The target is an ABM domain-containing protein.

Target sequence: MIARIWKGRTKPEHFEEYSQFMRDRAIPDYKSTEGFVKLTFLRRRDEDFAYFELITFWQNMEVIKNFAGDDHDKAKYYPEDKKYLIDFPKEVRHFEVFANERLD

Starting minibinder sequence: GKTNADLIAALEKVVALLEEIIADMGDNKKYKTRIKYIKLSLAFMKGELAKLKAAQANGAPDDEMVTSSYNFLMMYYEQMQSEYAEMRQ

This is the structural model for those sequences.
């Protein structure tokens, strides 16, 4: 299982609006993608920025290549991201999930 | 600097590319999910294009964000050109 991690930031006033955009567009799109396993989307805000860390989990690198293309380390953006994001990181990081535990 | 006319031209290039991808690949079952995303993106971009054309027709000055908006559109255009090239392999 592979984790794909994207980090981004918006103005603080876009904290809820960008979260809602992800609920309405990004999350359904991930959930409908073959080889997608789960996601964990994280946010925090201070006076300067709203910060987002988007963690998607995939079966393997081959399904990620089908989603992201052969240059799979490139970040992918929606057109709407221009409305919210302050910058556009060109790359994302992939990690092998070596432990995945939960408390019952 | 970029102008509203430059931004309109960039939007038109993006719209034309997305329409070409859908026309060429829209029935390809291998890319069903990707085509869904492209169709949603096309609808958004057409809305933005119509708003910008209406604003220009009413004599609106260039948006203060015009250069950054242009740069994003050209980055997005390159992203979609790369995806289209891979889909055609």
């Amino acid at each position: 299982m592979i984790a794909r991690i994207w980090k981004g930031r918006t103005k603080p006033e876009h904290f809820e609006e960008y979260s809602q955009f992800m609920r309405d567009r990004a999350i359904p799109d991930y959930k409908s993608t073959e080889g997608f396993v789960k996601l964990t989307f994280l946010r925090r805000r201070d006076e300067d920025f709203a910060y987002f860390e988007l963690i998607t989990f995939w079966q393997n690198m081959e399904v990620i290549k089908n989603f992201a293309g052969d240059d799979h380390d490139k970040a992918k953006y929606y057109p709407e991201d221009k409305k919210y994001l302050i910058d556009f990181p060109k790359e994302v990081r992939h990690f092998e999930v070596f432990a995945n535990e939960r408390l019952d | 600097g970029k102008t509203n006319a430059d931004l309109i031209a960039a939007l038109e290039k993006v719209v034309a590319l997305l329409e070409e991808i859908i026309a060429d690949m829209g029935d390809n079952k291998k890319y069903k999910t990707r085509i869904k995303y492209i169709k949603l993106s096309l609808a958004f971009m057409k809305g933005e294009l119509a708003k910008l054309k209406a604003a220009q027709a009413n004599g609106a000055p260039d948006d203060e964000m015009v250069t950054s908006s242009y740069n994003f559109l050209m980055m997005y255009y390159e992203q979609m050109q790369s995806e289209y090239a891979e889909m055609r392999q």

Every structure and outcome described here reflects a computational prediction of the interface, not a laboratory measurement.

## Variant 1: M65G+M75E

With M65G in a loop and M75E in helix 3, the binder is predicted to bind more weakly than the starting design. Binder M65 only grazes target K82, whereas M75 rests against target Y77 and F88. The variant cannot be placed reliably on the target. A charge beside two aromatic rings is a plausible cost, but the effects of the two swaps cannot be separated.

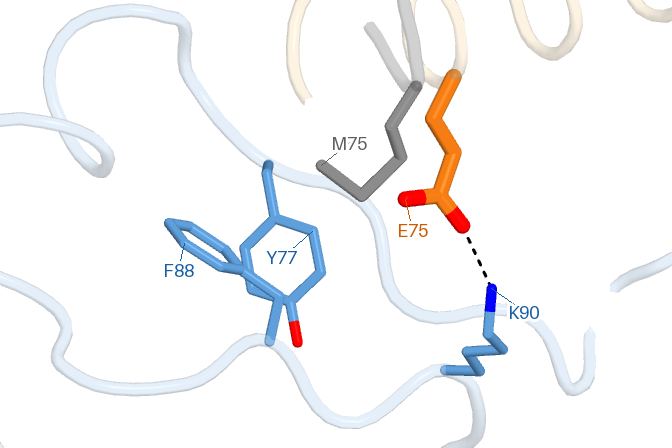
Binder swap M75E beside target Y77, F88 and K90, with the old side chain in gray, the new one in orange and target residues in blue. Here and below, any dashes link polar atoms that lie close in one sampled model; the text goes by what most predictions agree on, which may be fewer bonds.

## Variant 2: F72Y

Predicted binding is weaker with F72Y in helix 3. The original phenylalanine sits among target P79, K82 and F88, and no dependable arrangement emerges for the tyrosine variant. Since the side chains differ by a single hydroxyl, the site may lack either the room or a polar partner for that group.

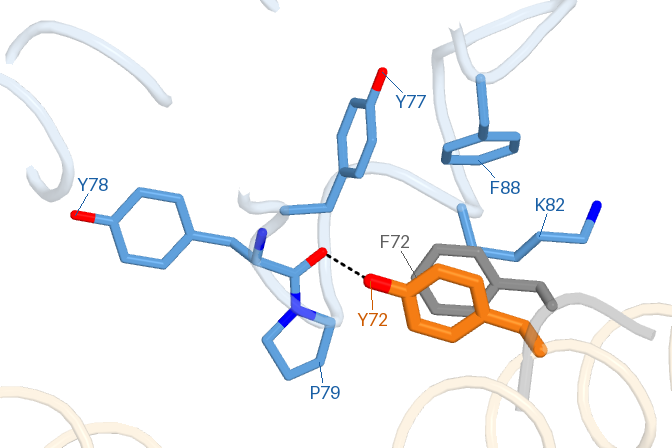
Binder swap F72Y with target Y77, Y78, P79, K82 and F88.

## Variant 3: R34Y+F44R

The helix 2 pair R34Y+F44R has a negative predicted effect. Beforehand, binder R34 hydrogen-bonds to the backbone of target N66, and binder F44 lies against target P79 and E80. The new contacts are uncertain. Exchanging an aromatic ring for a charged group may spoil the fit against the proline, though either swap could be responsible.

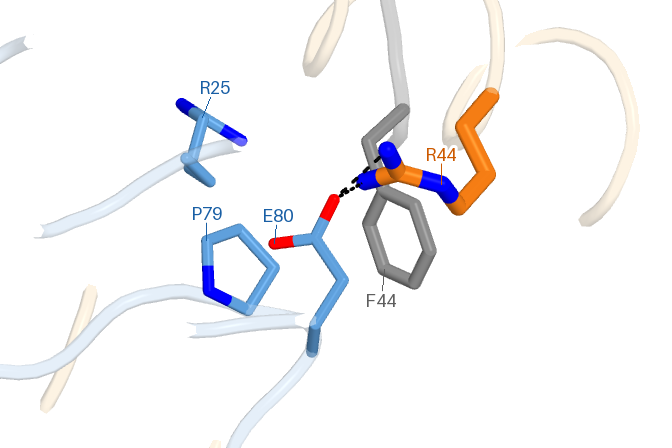
Binder swap F44R with target R25, P79 and E80.

## Variant 4: L40F

L40F, also in helix 2, is predicted to bind more weakly. The leucine leans on target R25, while the phenylalanine variant has no clearly defined placement. Both residues are hydrophobic, so the bulk or rigidity of the ring is the likelier difficulty.

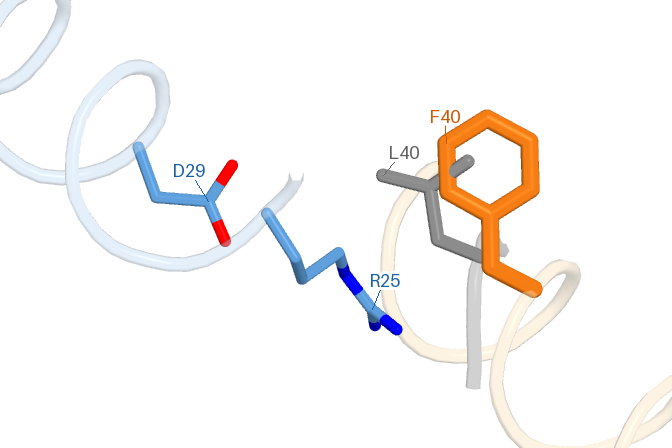
Binder swap L40F near target R25 and D29.

## Variant 5: R34K

R34K leaves predicted binding about the same and is not kept. The arginine's hydrogen bond to the backbone of target N66 gives way to a lysine close to another positive residue, target K76. This exchange looks unfavorable, so the contacts do not readily explain the neutral result.

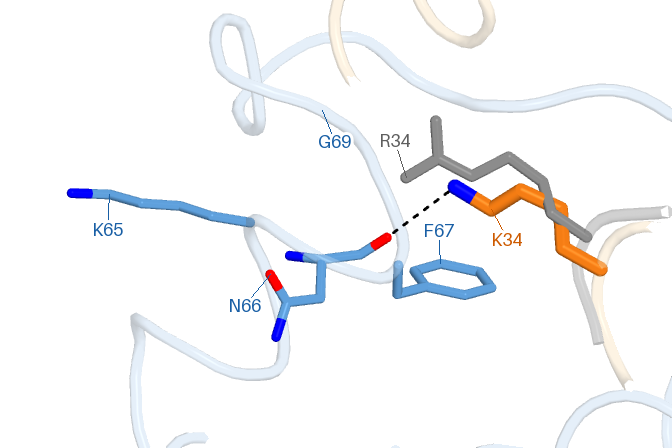
Binder swap R34K with target K65, N66, F67 and G69.

## Variant 6: S41E

For S41E in helix 2, the predicted effect is negative. The serine hydrogen-bonds to target R25 and touches target P79. Glutamate could in principle pair with that arginine, but the variant yields no trustworthy complex, perhaps because the longer side chain does not fit.

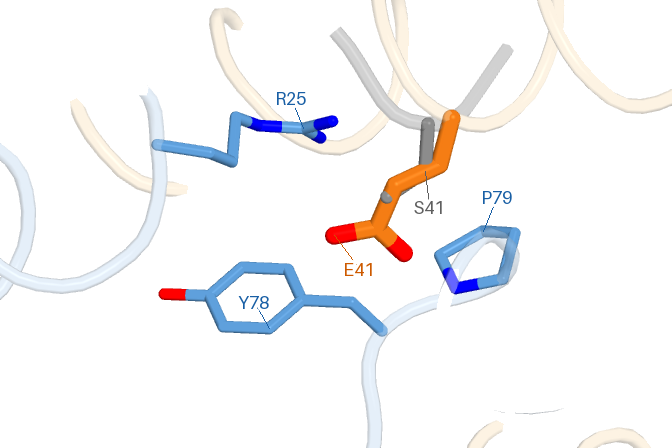
Binder swap S41E with target R25, Y78 and P79.

## Variant 7: S69E

Predicted binding is essentially unchanged by S69E in helix 3, and the starting design remains the best design so far. The serine has only marginal contact with target K82. Glutamate settles against that lysine without forming a salt bridge, which may be why the complementary charge brings no gain.

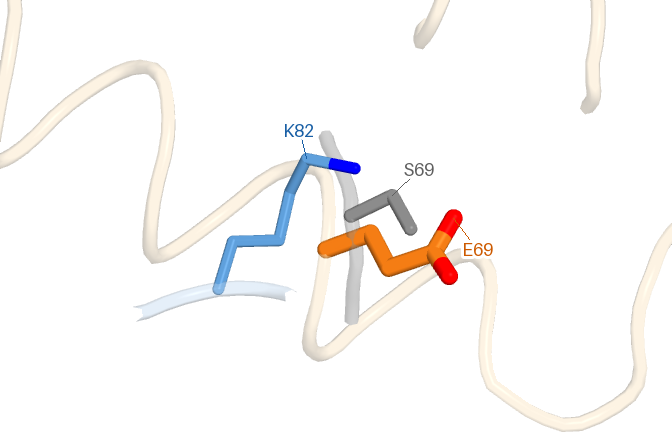
Binder swap S69E beside target K82.

## Variant 8: F72E

The F72E variant is predicted to bind more weakly. It gives up the ring that meets target P79, K82 and F88, and its own position on the target is unresolved. Together with F72Y, this suggests that the site prefers a nonpolar side chain despite the nearby lysine.

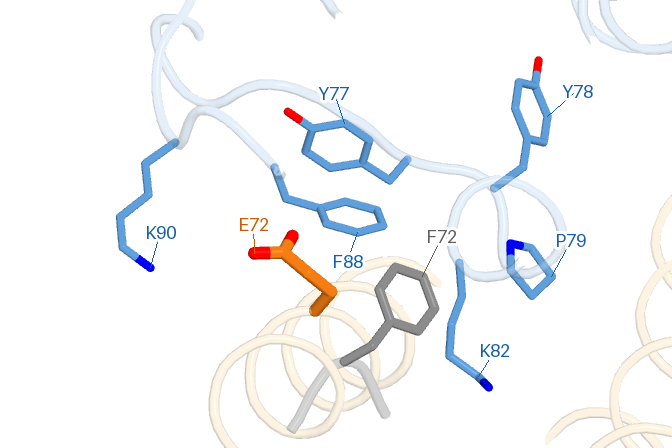
Binder swap F72E with target Y77, Y78, P79, K82, F88 and K90.

## Variant 9: S41Q

With S41Q, predicted binding is weaker. It is unclear what, if anything, replaces the serine's contacts with target R25 and P79. Glutamine is about as long as glutamate but uncharged, so their shared outcome points to size more than charge.

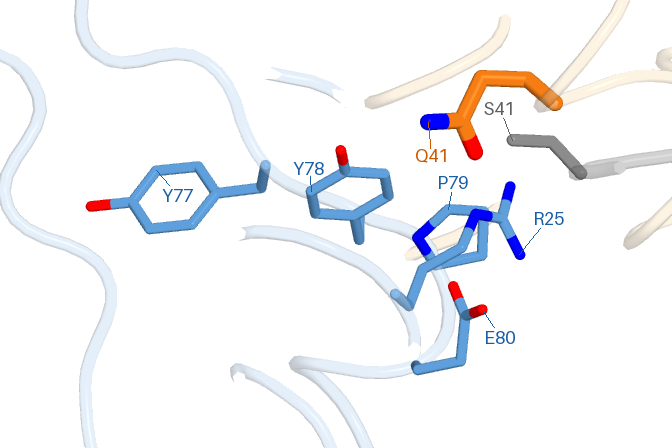
Binder swap S41Q with target R25, Y77, Y78, P79 and E80.

## Variant 10: Q79V

Q79V in helix 3 has a roughly neutral predicted effect and is set aside. The glutamine hydrogen-bonds to the backbone of target Y77, which a valine side chain cannot do. That bond may be dispensable, although the variant's placement is too uncertain to show why.

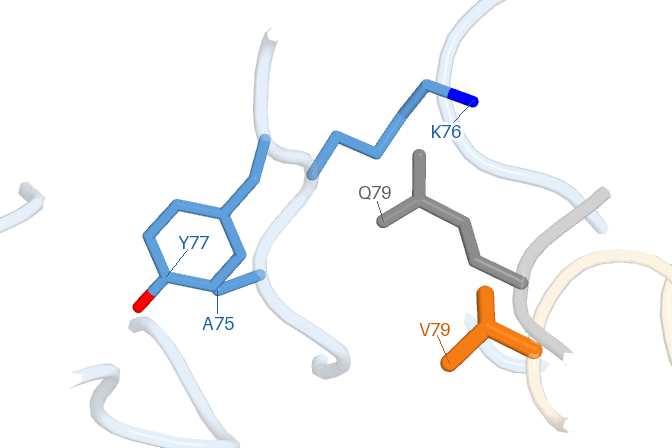
Binder swap Q79V with target A75, K76 and Y77.

## Variant 11: Y76V

Y76V in helix 3 is predicted to bind about as tightly as the starting design, which is retained. Valine keeps the tyrosine's contact with target P79, but the binder shifts. Binder Y37 now meets target D24, binder S41 hydrogen-bonds to target E80, and binder F44 reaches target K83. These additions may offset the loss of the ring.

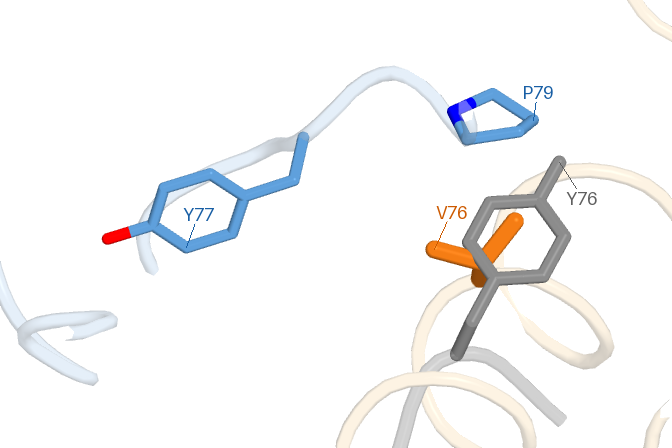
Binder swap Y76V beside target Y77 and P79.

## Variant 12: T33I

T33I in helix 2 makes little difference to predicted binding and is not carried forward. The binder's threonine hydrogen-bonds to the backbone of target S32 and touches the target's own T33. Isoleucine lacks the hydroxyl, and without a reliable model of its contacts, the tolerance remains unexplained.

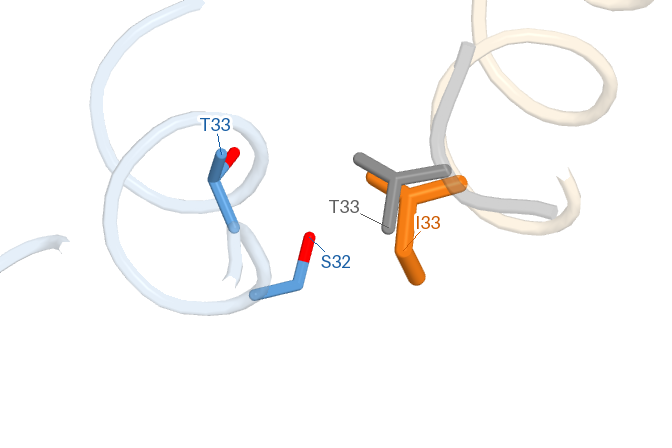
Binder swap T33I with target S32 and T33, the variant superimposed on the earlier design's pose.

## Variant 13: E86V

E86V, near the end of helix 3, is predicted to bind more tightly and becomes the best design so far. The glutamate touches target G69 and hydrogen-bonds to the backbone of target D70, whereas valine rests against target N66 and G69. On helix 2, binder R34 gains a salt bridge with target D29, and binder Y37 gains contact with target P28. A compact nonpolar residue here may let both helices seat more favorably.

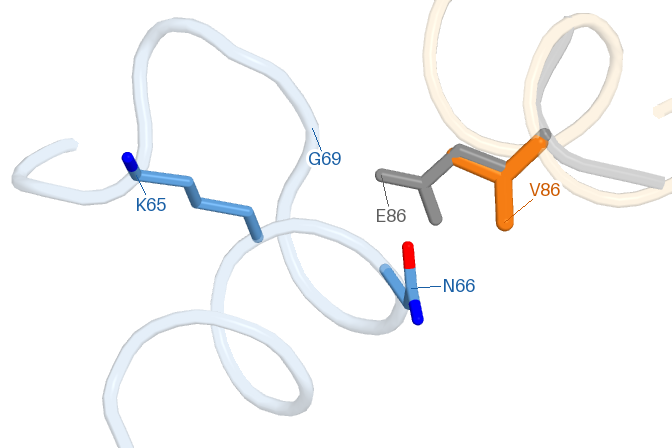
Binder swap E86V with target K65, N66 and G69, the old binder superimposed on the new pose.

## Variant 14: M65E

Adding the loop swap M65E makes predicted binding much stronger, and it is carried forward with E86V. In the preceding design, the methionine has no persistent contact with the target. Glutamate forms a salt bridge with target K82, the likely source of the gain. The contrast with S69E suggests that an acid's position matters as well as its charge, although the two are tested in different backgrounds.

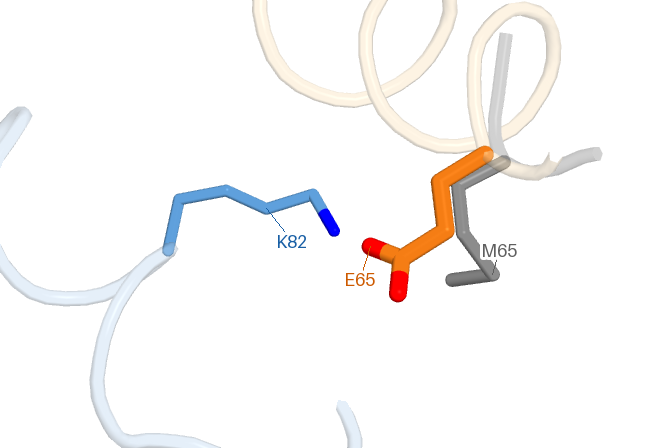
Binder swap M65E beside target K82.

## Variant 15: F72L

Compared with the best design so far, F72L is predicted to bind far more weakly. Phenylalanine here spans target Y77, P79, K82 and F88, of which leucine reaches only F88. Binder Y76 and Q79 lose their packing against target Y78 and Y77, respectively, and binder R34 loses its hydrogen bond to target N66. A new hydrogen bond from binder S69 to target K82 does not compensate. Hydrophobicity alone thus seems insufficient: all three replacements fit a need for a broad, nonpolar ring.

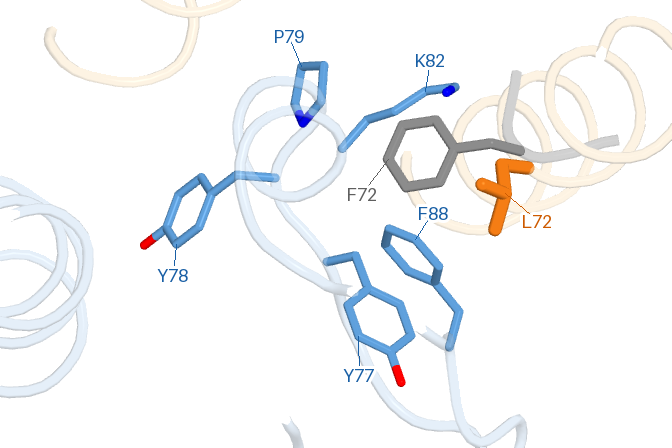
Binder swap F72L with target Y77, Y78, P79, K82 and F88.

## Variant 16: S82L

The predicted effect of S82L in helix 3 is strongly negative, so E86V+M65E remains the best design so far. In that design, binder S82 lies against target G69 and hydrogen-bonds to the backbone of target D70. Leucine makes no lasting contact, binder V86 parts from target K65 and G69, and binder R34 loses its bond to target N66. A small polar side chain probably permits a close approach to the target backbone that leucine prevents.

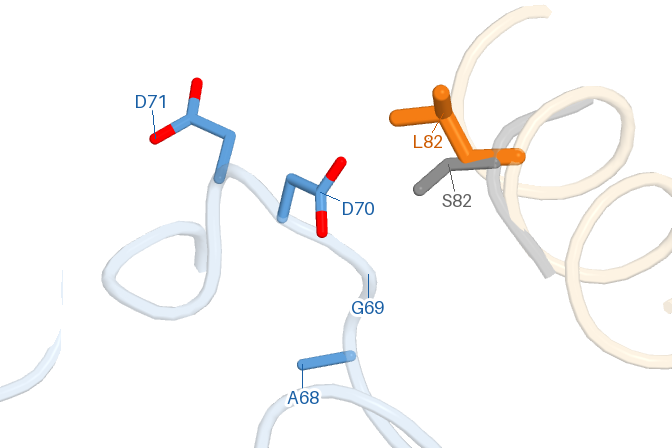
Binder swap S82L with target A68, G69, D70 and D71.

## Variant 17: Y37S

Predicted binding is stronger with Y37S in helix 2, and the swap is kept. Tyrosine lies against target R25 and P28, whereas serine hydrogen-bonds to target R25 and D29; both make a backbone hydrogen bond to R25. Binder T33 also gains contact with target P28, and binder V86 with target N66. Binder R34 gives up hydrogen bonds to target T33 and N66 but escapes the like charge of target K76. A short hydroxyl-bearing side chain appears to suit this charged patch, though the surrounding adjustments may contribute.

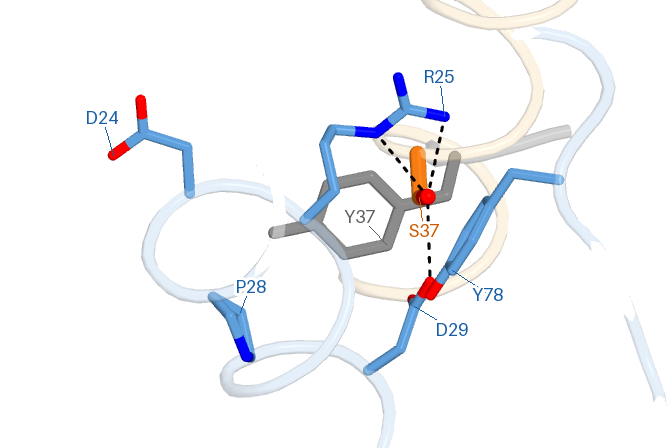
Binder swap Y37S with target D24, R25, P28, D29 and Y78.

## Variant 18: M45V+L73F

Together, M45V in helix 2 and L73F in helix 3 have a positive predicted effect, and both are kept. Valine preserves the methionine's contact with target P79. Binder L73 has no consistent partner on the target, while phenylalanine reaches target P79 and K82. The added aromatic surface is a plausible explanation, but neither swap is tested alone.

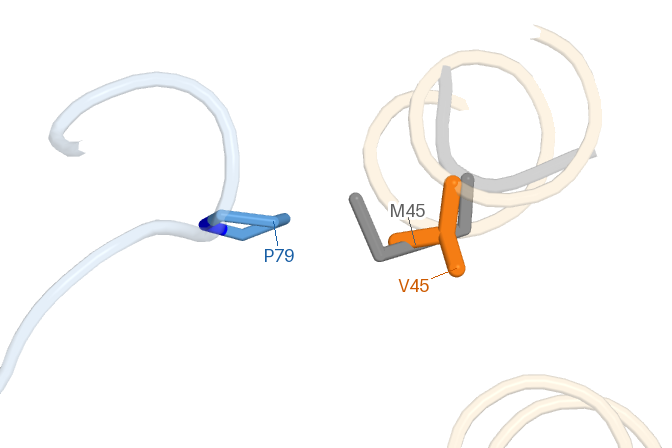
Binder swap M45V beside target P79.

## The final design

The best design overall carries Y37S+M45V+M65E+L73F+E86V. It is predicted to bind far more tightly than the starting design, with a confidently modelled interface.

Final sequence: GKTNADLIAALEKVVALLEEIIADMGDNKKYKTRIKSIKLSLAFVKGELAKLKAAQANGAPDDEEVTSSYNFFMMYYEQMQSEYAVMRQ

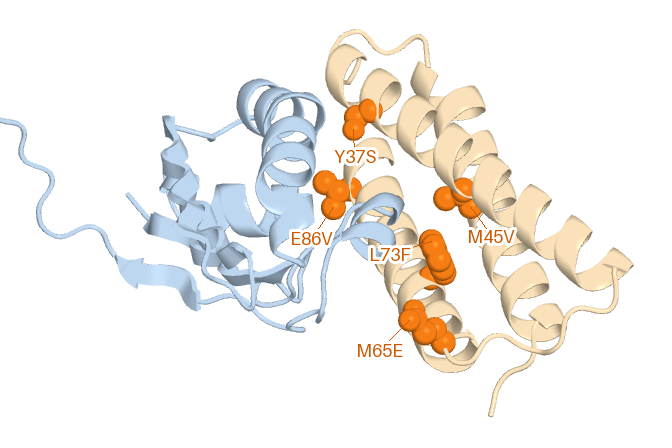
The whole final complex, with the target in pale blue, the binder in pale orange and side chains that differ from the start as orange spheres.

## What the target wants from a binder

The predictions favor nonpolar, largely aromatic coverage of the target surface formed by Y77, P79, K82 and F88. Binder F72 is central to it, surrounded by F44, V45, F73, M75 and Y76, the last of which can also be valine. Glutamate at binder position 65 is strongly favored, apparently for pairing with target K82, although in the final complex that lysine's evident polar partner is binder S68.

Around target R25 and D29, the preference is for serines at binder positions 37 and 41, with leucine at 40. Binder R34 pairs with target D29, though lysine is tolerated in the starting design. Along helix 3, the predictions favor serine at 82 and valine at 86, near the target stretch from N66 to D70. Binder Q79 bonds to the backbone of target Y77 but appears replaceable, and binder E83 forms a salt bridge with target K76 whose importance is untested.

The predictions argue against replacing binder F72, even with tyrosine or leucine, and against larger side chains at binder positions 40, 41 and 82. Charged residues at binder positions 44 and 75 may also be best avoided, though that evidence comes only from paired swaps.